Substitutions in a minibinder against a conserved Tepidicaulis protein

Target, a conserved protein from Tepidicaulis, or possibly one domain of it: MDVPLHPLTIQLHDYWREKAAGRAMPDRTDIDPIEIPRLLPNILLVNSLTAEGDFRVRLFGSELAYLTGEERTGTGRTEIGRNRPPELAQKSQERWKVVITRLVAAQAPLFLRTRMDYHADNHRVLHIAALPLSAGTPGRMEQAIGLMATEA

Starting binder, an 86-residue minibinder: MSELEKLLNAAKEVYKWFGEDFDEFIESLFRLVELFKKENGYSDDDFDVDDLAEIILIWLLKNNIVSGKTAKELIKKFKKYAKKRR

Structure prediction before any mutation:
């Protein structure tokens, strides 16, 4: 999907565009957490991005930890779902590989609307935003800021 | 959720944001309290910004958001920063 559809993904995207100030993307240092305190629980930051879709989680908001049932701060893609059956862990790991591969290829905002896999009996819909960030080299995506929120 | 609970939750997320960048966290904590004061129409007669920032830091420690291993360094840096503000 080409546009954000959840209030929180819309707000993060608007903030991201404001900080980009006409550039292709903002720098990581342009993002000030006290300007978006109400978004922070739903935010993740990732770095060490590769064209093959690998990454590491630098920050995983507290609401995201609640929604997924795991704290991911400081983990890599292949460590996602360590406390789950291997099949569910692999499914999550592969989905994120696809998301990050698409983000790296596009060098531009990516928005998704998907069903939550972590709670098989829960049919809630999850909105995801993944937005590129530079980290010292203008125009070069080296990190990403994202947001995940359930549909009300 | 009360405005104070919202402030405490925001402080927790800001701490997570900075991680081991304690100087930046401490500066941001004071900025967050200043913003809280302004947005809610509080005055200096209602509370002192430095006192509330310290209360928030203690809350983070008591709730194990700040690990015991880093607590001494964080407290030391907080006291140094607070002293400079005066």
């Amino acid at each position: 999907m080409d546009v954000p559809l959840h209030p929180l993904t819309i707000q993060l995207h608007d903030y991201w565009r404001e900080k980009a100030a006409g550039r292709a993307m903002p720098d990581r240092t342009d993002i000030d957490p006290i300007e978006i305190p109400r978004l922070l629980p739903n935010i993740l930051l990732v770095n060490s991005l590769t064209a093959e879709g690998d990454f590491r989680v630098r920050l995983f908001g507290s609401e995201l930890a609640y929604l997924t049932g795991e704290e991911r701060t400081g983990t890599g893609r292949t460590e996602i779902g360590r406390n789950r059956p291997p099949e569910l862990a692999q499914k999550s790991q592969e989905r994120w590989k696809v998301v990050i591969t698409r983000l790296v290829a596009a060098q531009a905002p990516l928005f998704l609307r998907t069903r939550m896999d972590y709670h098989a009996d829960n049919h809630r819909v999850l909105h995801i935003a993944a937005l590129p960030l530079s980290a010292g080299t203008p125009g070069r995506m080296e990190q990403a800021i994202g947001l995940m929120a359930t549909e009300a | 959720m009360s405005e104070l609970e919202k402030l405490l939750n925001a402080a927790k997320e800001v701490y997570k944001w900075f991680g081991e960048d304690f100087d930046e966290f401490i500066e941001s904590l004071f900025r967050l309290v200043e913003l809280f004061k302004k947005e809610n129409g509080y005055s200096d007669d209602d509370f002192d910004v430095d006192d509330l920032a310290e209360i928030i830091l203690i809350w983070l420690l008591k709730n194990n958001i700040v690990s015991g291993k880093t607590a001494k360094e964080l407290i030391k840096k907080f006291k140094k920063y607070a002293k400079k503000r005066r």

The site on the target includes helical residues R28, P33, I34, E35, P37, R38, L40, P41 and S62, strand residues I43, L45, R58, L59 and F60, and loop residues I31, D32, G61, E71 and T73. The binder faces it with its first two helices.

Every structure and binding outcome here is computed, not measured. Each round makes one substitution in the baseline, the best design so far, and is judged against it.

Round 1. Adding F36L to the binder should make binding no different. Position 36 is in helix 2, where neither phenylalanine nor leucine keeps a steady contact with the target. The baseline keeps F36.

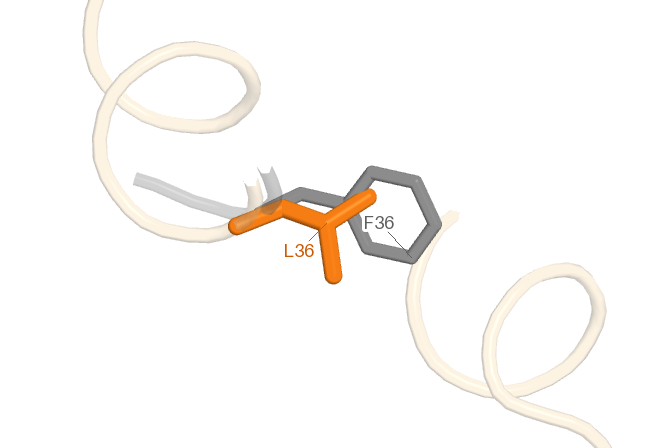
F36L, with no target residue near enough to draw; close-ups show the old side chain in gray, the new one in orange and target residues in blue. The close-ups each come from a single predicted structure, whose polar contacts are dashed; the description keeps to bonds found in a majority of the models.

Round 2. Introducing E13R into the binder lowers its predicted affinity for the target. In helix 1, E13 rests against the target's L40 and P41 and hydrogen bonds to its S62. Arginine keeps the packing but loses the hydrogen bond. Nearby, binder K16 loses its bonds to the target's F60 backbone and E71, and new backbone hydrogen bonds to the target's R58 and R28 apparently do not compensate. A long, positive side chain seems to unsettle this polar cluster. E13 stays.

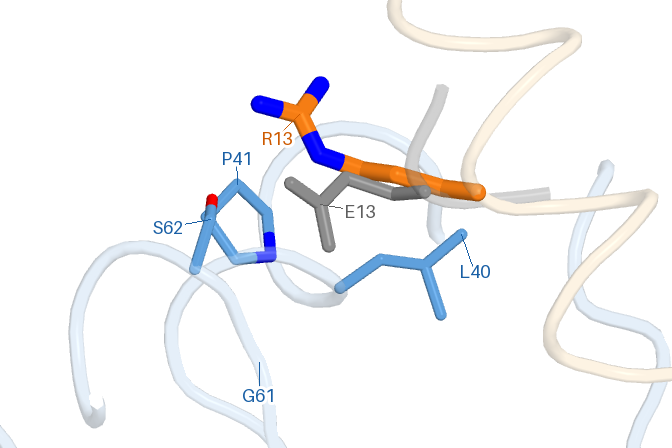
E13R beside target residues L40, P41, G61 and S62.

Round 3. The effect of R31F on predicted binding is detrimental. R31, in binder helix 2, forms a salt bridge with the target's D32 and lies along its I34. The phenylalanine variant cannot be placed reliably, so its contacts are unknown. A ring could in principle cover isoleucine, but it offers aspartate no charge partner, which is the likely cost. R31 stays.

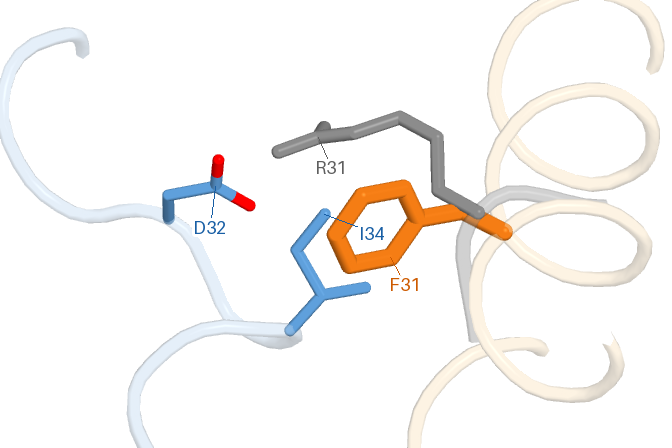
R31F with target residues D32 and I34.

Round 4. Adding L4I should leave binding as it is. This helix 1 position has no lasting contact with the target as either leucine or isoleucine, and the substitution is dropped.

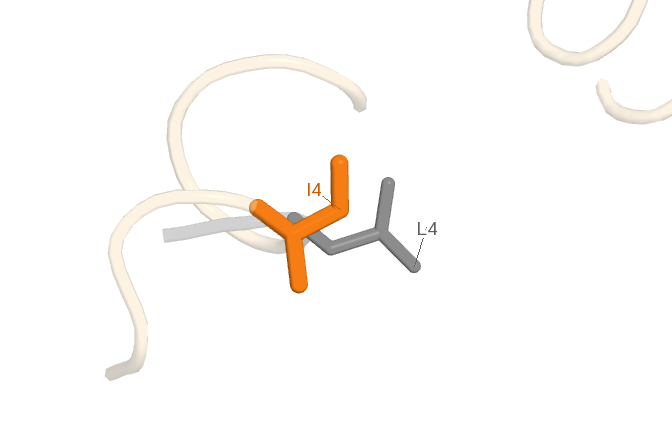
L4I, with no target residue close enough to show.

Round 5. Introducing A71V keeps the predicted affinity about level. Binder position 71 is in helix 4, and the larger valine engages the target no more than alanine does. The baseline is unchanged.

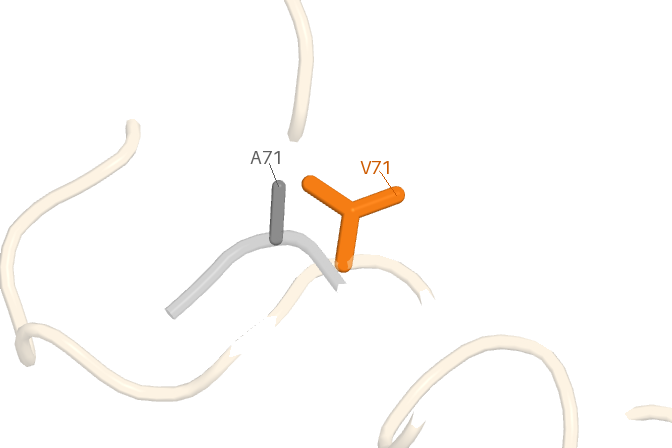
A71V, with no target residue within drawing range.

Round 6. The effect of F18A on modelled binding is neutral. The F18 ring, in helix 1, leans on the target's P33, whereas alanine only grazes the target's R58. Meanwhile binder V14 and S28 settle against the target's I34, which may offset the missing ring. With no net gain, F18 stays.

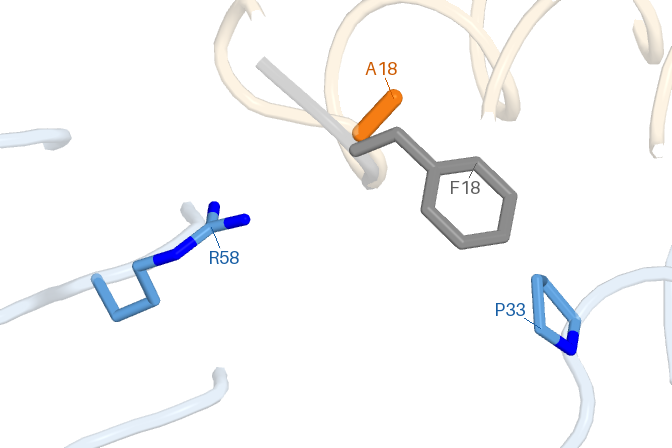
F18A near target residues P33 and R58.

Round 7. Adding W17E should make binding much weaker. From helix 1, W17 reaches the target's R28, I31, P33, L40, L45 and L59, and its backbone hydrogen bonds to the target's R58. With glutamate there, the prediction yields no trustworthy binding arrangement. The probable reason is that a broad indole ring covers this mostly nonpolar pocket, while a smaller carboxylate underfills it and is costly to take out of water. W17 stays.

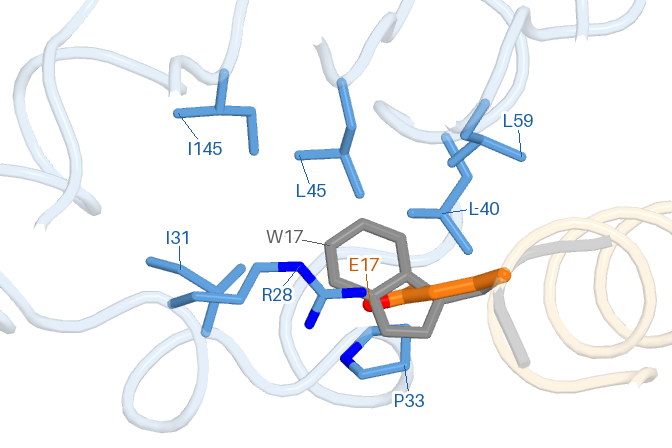
W17E, laid onto the earlier design's pose, among target residues R28, I31, P33, L40, L45, L59 and I145.

Round 8. Introducing L35K raises the binder's predicted affinity. Leucine at this helix 2 position only brushes the target's I34, while lysine hydrogen bonds to that residue's backbone. A long, flexible side chain ending in an amine can reach a carbonyl that leucine has no means of bonding to, which plausibly explains the gain. K35 joins the baseline.

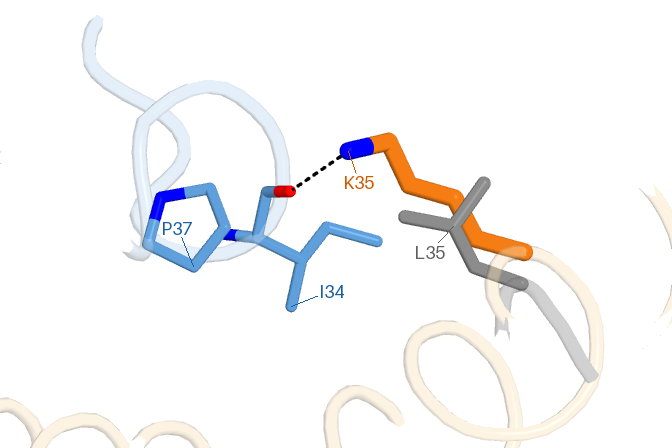
L35K with target residues I34 and P37.

Round 9. The effect of S28N on computed binding is favorable. In binder helix 2, serine scarcely reaches the target's I34, and the larger asparagine sits against it. Binder V14 also meets I34, while binder L32 and K6 pick up the target's P37 and R38 respectively. W17 gives up its contacts with the target's I31, I145 and R58 backbone. The gain seems to come from a closer fit along the target helix carrying I34, since no new hydrogen bond appears. N28 is carried forward with K35.

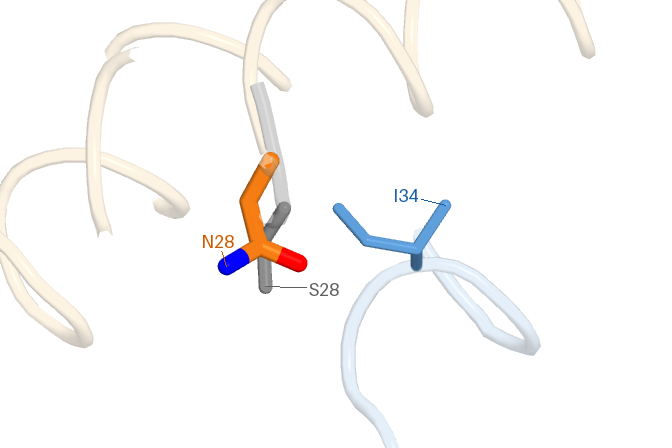
S28N next to target residue I34.

Round 10. Adding K16T should weaken binding greatly. K16, in helix 1, donates a hydrogen bond to the backbone of the target's F60 and forms a salt bridge with its E71. The threonine variant has no dependable modelled position on the target. Short and uncharged, threonine cannot form the salt bridge and probably falls short of the backbone as well. K16 stays.

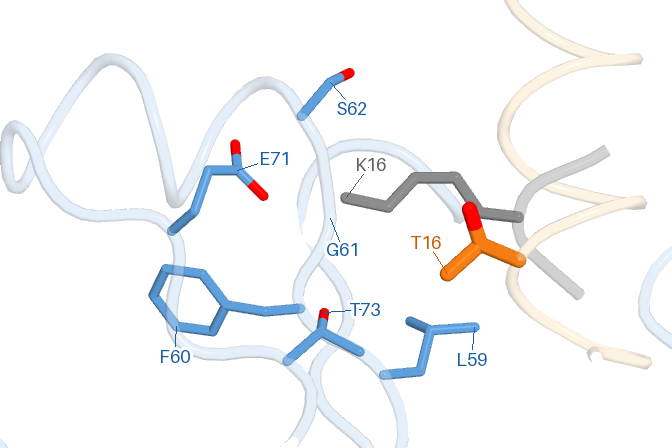
K16T facing target residues L59, F60, G61, S62, E71 and T73.

Round 11. Introducing K16L sharply lowers the predicted affinity. Leucine makes neither of lysine's polar bonds and only skims the target's R58 and L59. Binder W17 and L32 gain some packing, but binder E3 and K6 lose the target's R38, and E13 fits less closely against the target's S62. Since a small polar residue and a hydrophobic one both fare badly, the position appears to need lysine's reach and charged tip. The baseline again keeps K16.

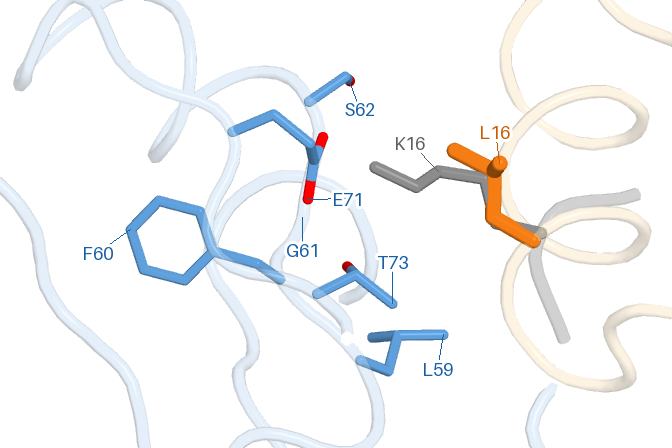
K16L facing target residues L59, F60, G61, S62, E71 and T73.

Round 12. The effect of S67D on predicted binding is negligible. This binder loop position has no consistent target partner before or after the added charge, and S67 stays.

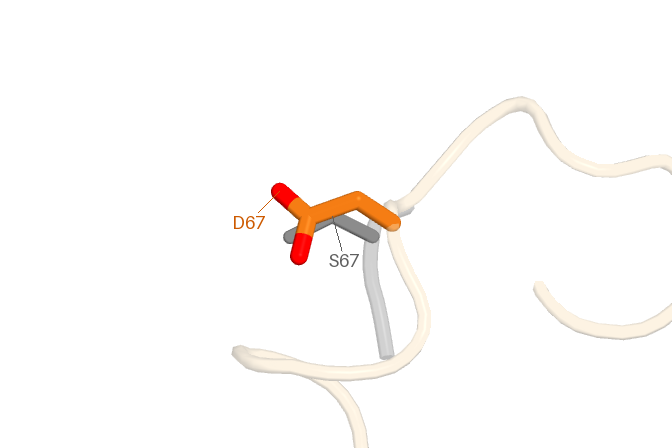
S67D, with no target residue near enough to appear.

Round 13. Adding F18I should make binding weaker. Isoleucine loses the ring's contact with the target's P33 and finds no steady replacement. Binder K35 loses contact with the target's E35, though binder K16, W17 and L32 each gain some packing. Alanine also gave up P33 and was tolerated, on an earlier baseline, so that loss alone is an incomplete explanation. Isoleucine's branch close to the backbone may fit poorly here, but the contacts do not settle it. F18 stays.

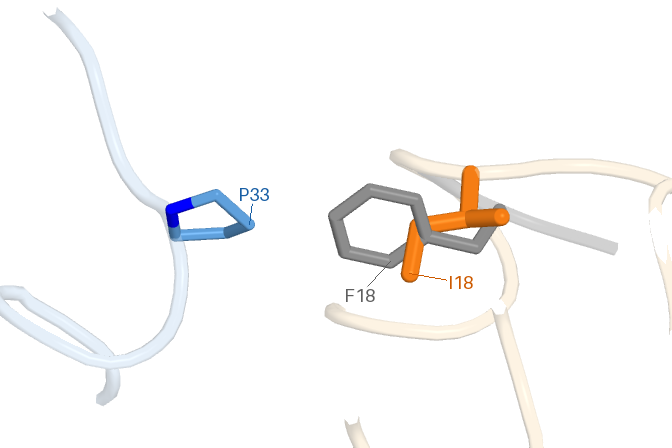
F18I beside target residue P33.

Round 14. Introducing E20K leaves the expected affinity about the same. Neither side chain at this binder loop position holds on to the target, which fits the indifference to a reversed charge. The substitution is not kept.

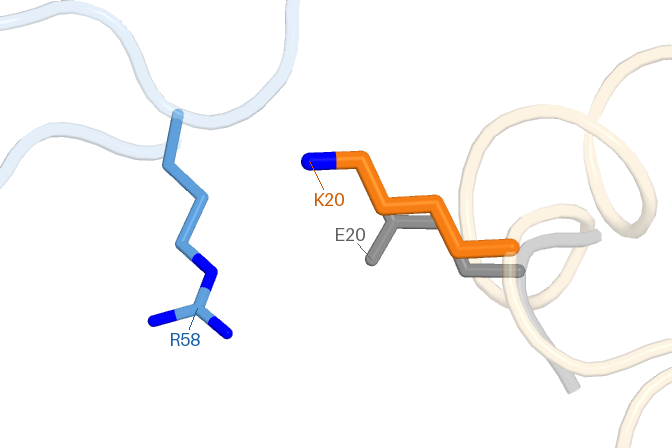
E20K with target residue R58.

Round 15. The effect of E13Y on modelled binding is strongly detrimental. In the current baseline, E13 touches the target's L40, P41 and S62, and hydrogen bonds to both the side chain and the backbone of S62. Tyrosine keeps all of this except the backbone bond. Elsewhere, the salt bridges from binder K16 to target E71 and from binder E3 to target R38 disappear, and the contacts of binder W17 and L32 shift. Arginine and tyrosine thus both weaken the bonding to S62 and both cost K16 its salt bridge. This suggests that a compact carboxylate suits the spot and that bulkier residues disturb their neighbors. E13 stays.

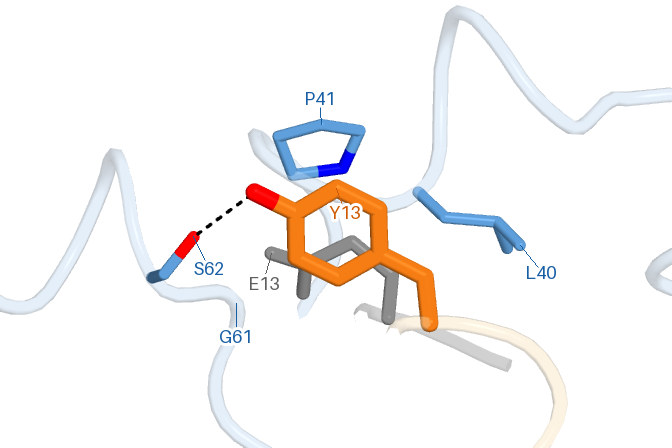
E13Y beside target residues L40, P41, G61 and S62.

Round 16. Adding K6L should make binding tighter. K6, in helix 1, lies against the target's R38, bringing two positive charges together. Leucine makes only glancing contact with R38, and binder L32 loses its contact with the target's P37. As the design improves despite less packing, relief of charge repulsion is the likely cause. L6 enters the baseline.

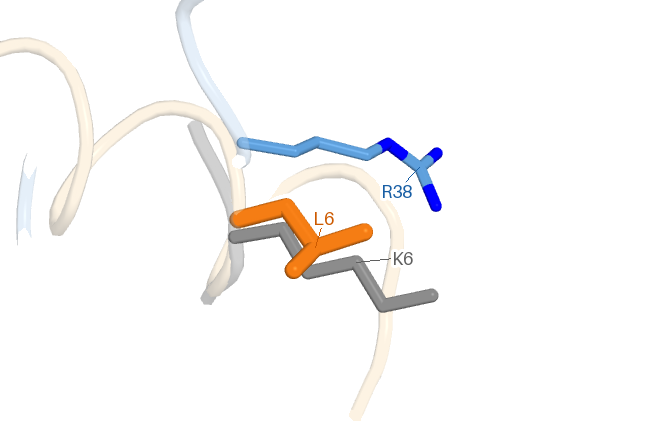
K6L next to target residue R38.

The best design overall carries L35K, S28N and K6L. Its predicted binding is far better than the starting binder's, and its interface is modelled with confidence.

Final binder: MSELELLLNAAKEVYKWFGEDFDEFIENLFRLVEKFKKENGYSDDDFDVDDLAEIILIWLLKNNIVSGKTAKELIKKFKKYAKKRR

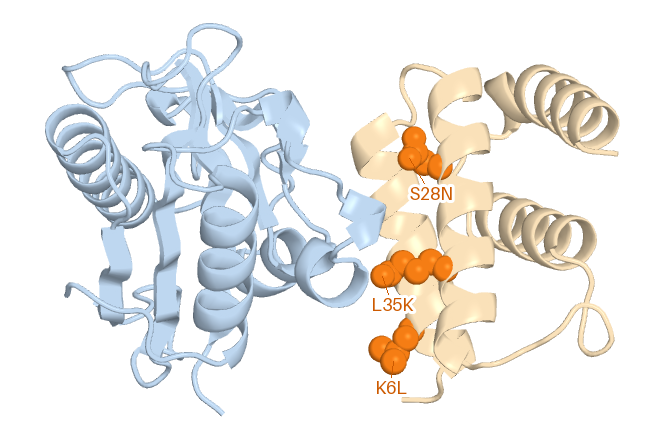
The whole final complex, with the target in pale blue, the binder in pale orange and the side chains that differ from the start as orange spheres.

For this target, the predictions favor a large aromatic anchor flanked by well-matched polar residues on binder helix 1. W17 fills the pocket formed by the target's I31, P33, L40, L45 and L59. K16 supplies a long, positive side chain for the target's F60 backbone and E71, and E13 a carboxylate for its S62. Near the target's R38, the favored pairing is acidic E3, which forms a salt bridge, with an uncharged residue at binder position 6.

On helix 2, the predictions favor side chains long enough to enclose the target's I34. Binder N28, R31, L32 and K35 all touch it, helped by V14 from helix 1, and R31 also provides the positive partner for the target's D32. In the final model, K35 lies against the target's I34 and P37 without its earlier hydrogen bond, so its reach may matter as much as that bond. Binder A10 also covers P37, and F18 covers the target's P33.

The predictions argue against an acid in place of binder W17, short or nonpolar replacements for K16, bulky ones for E13, an uncharged ring in place of R31, isoleucine at 18, and lysine facing the target's R38. The substitutions tried at binder positions 4, 20, 36, 67 and 71, which make no steady contact with the target, leave predicted binding about where it was.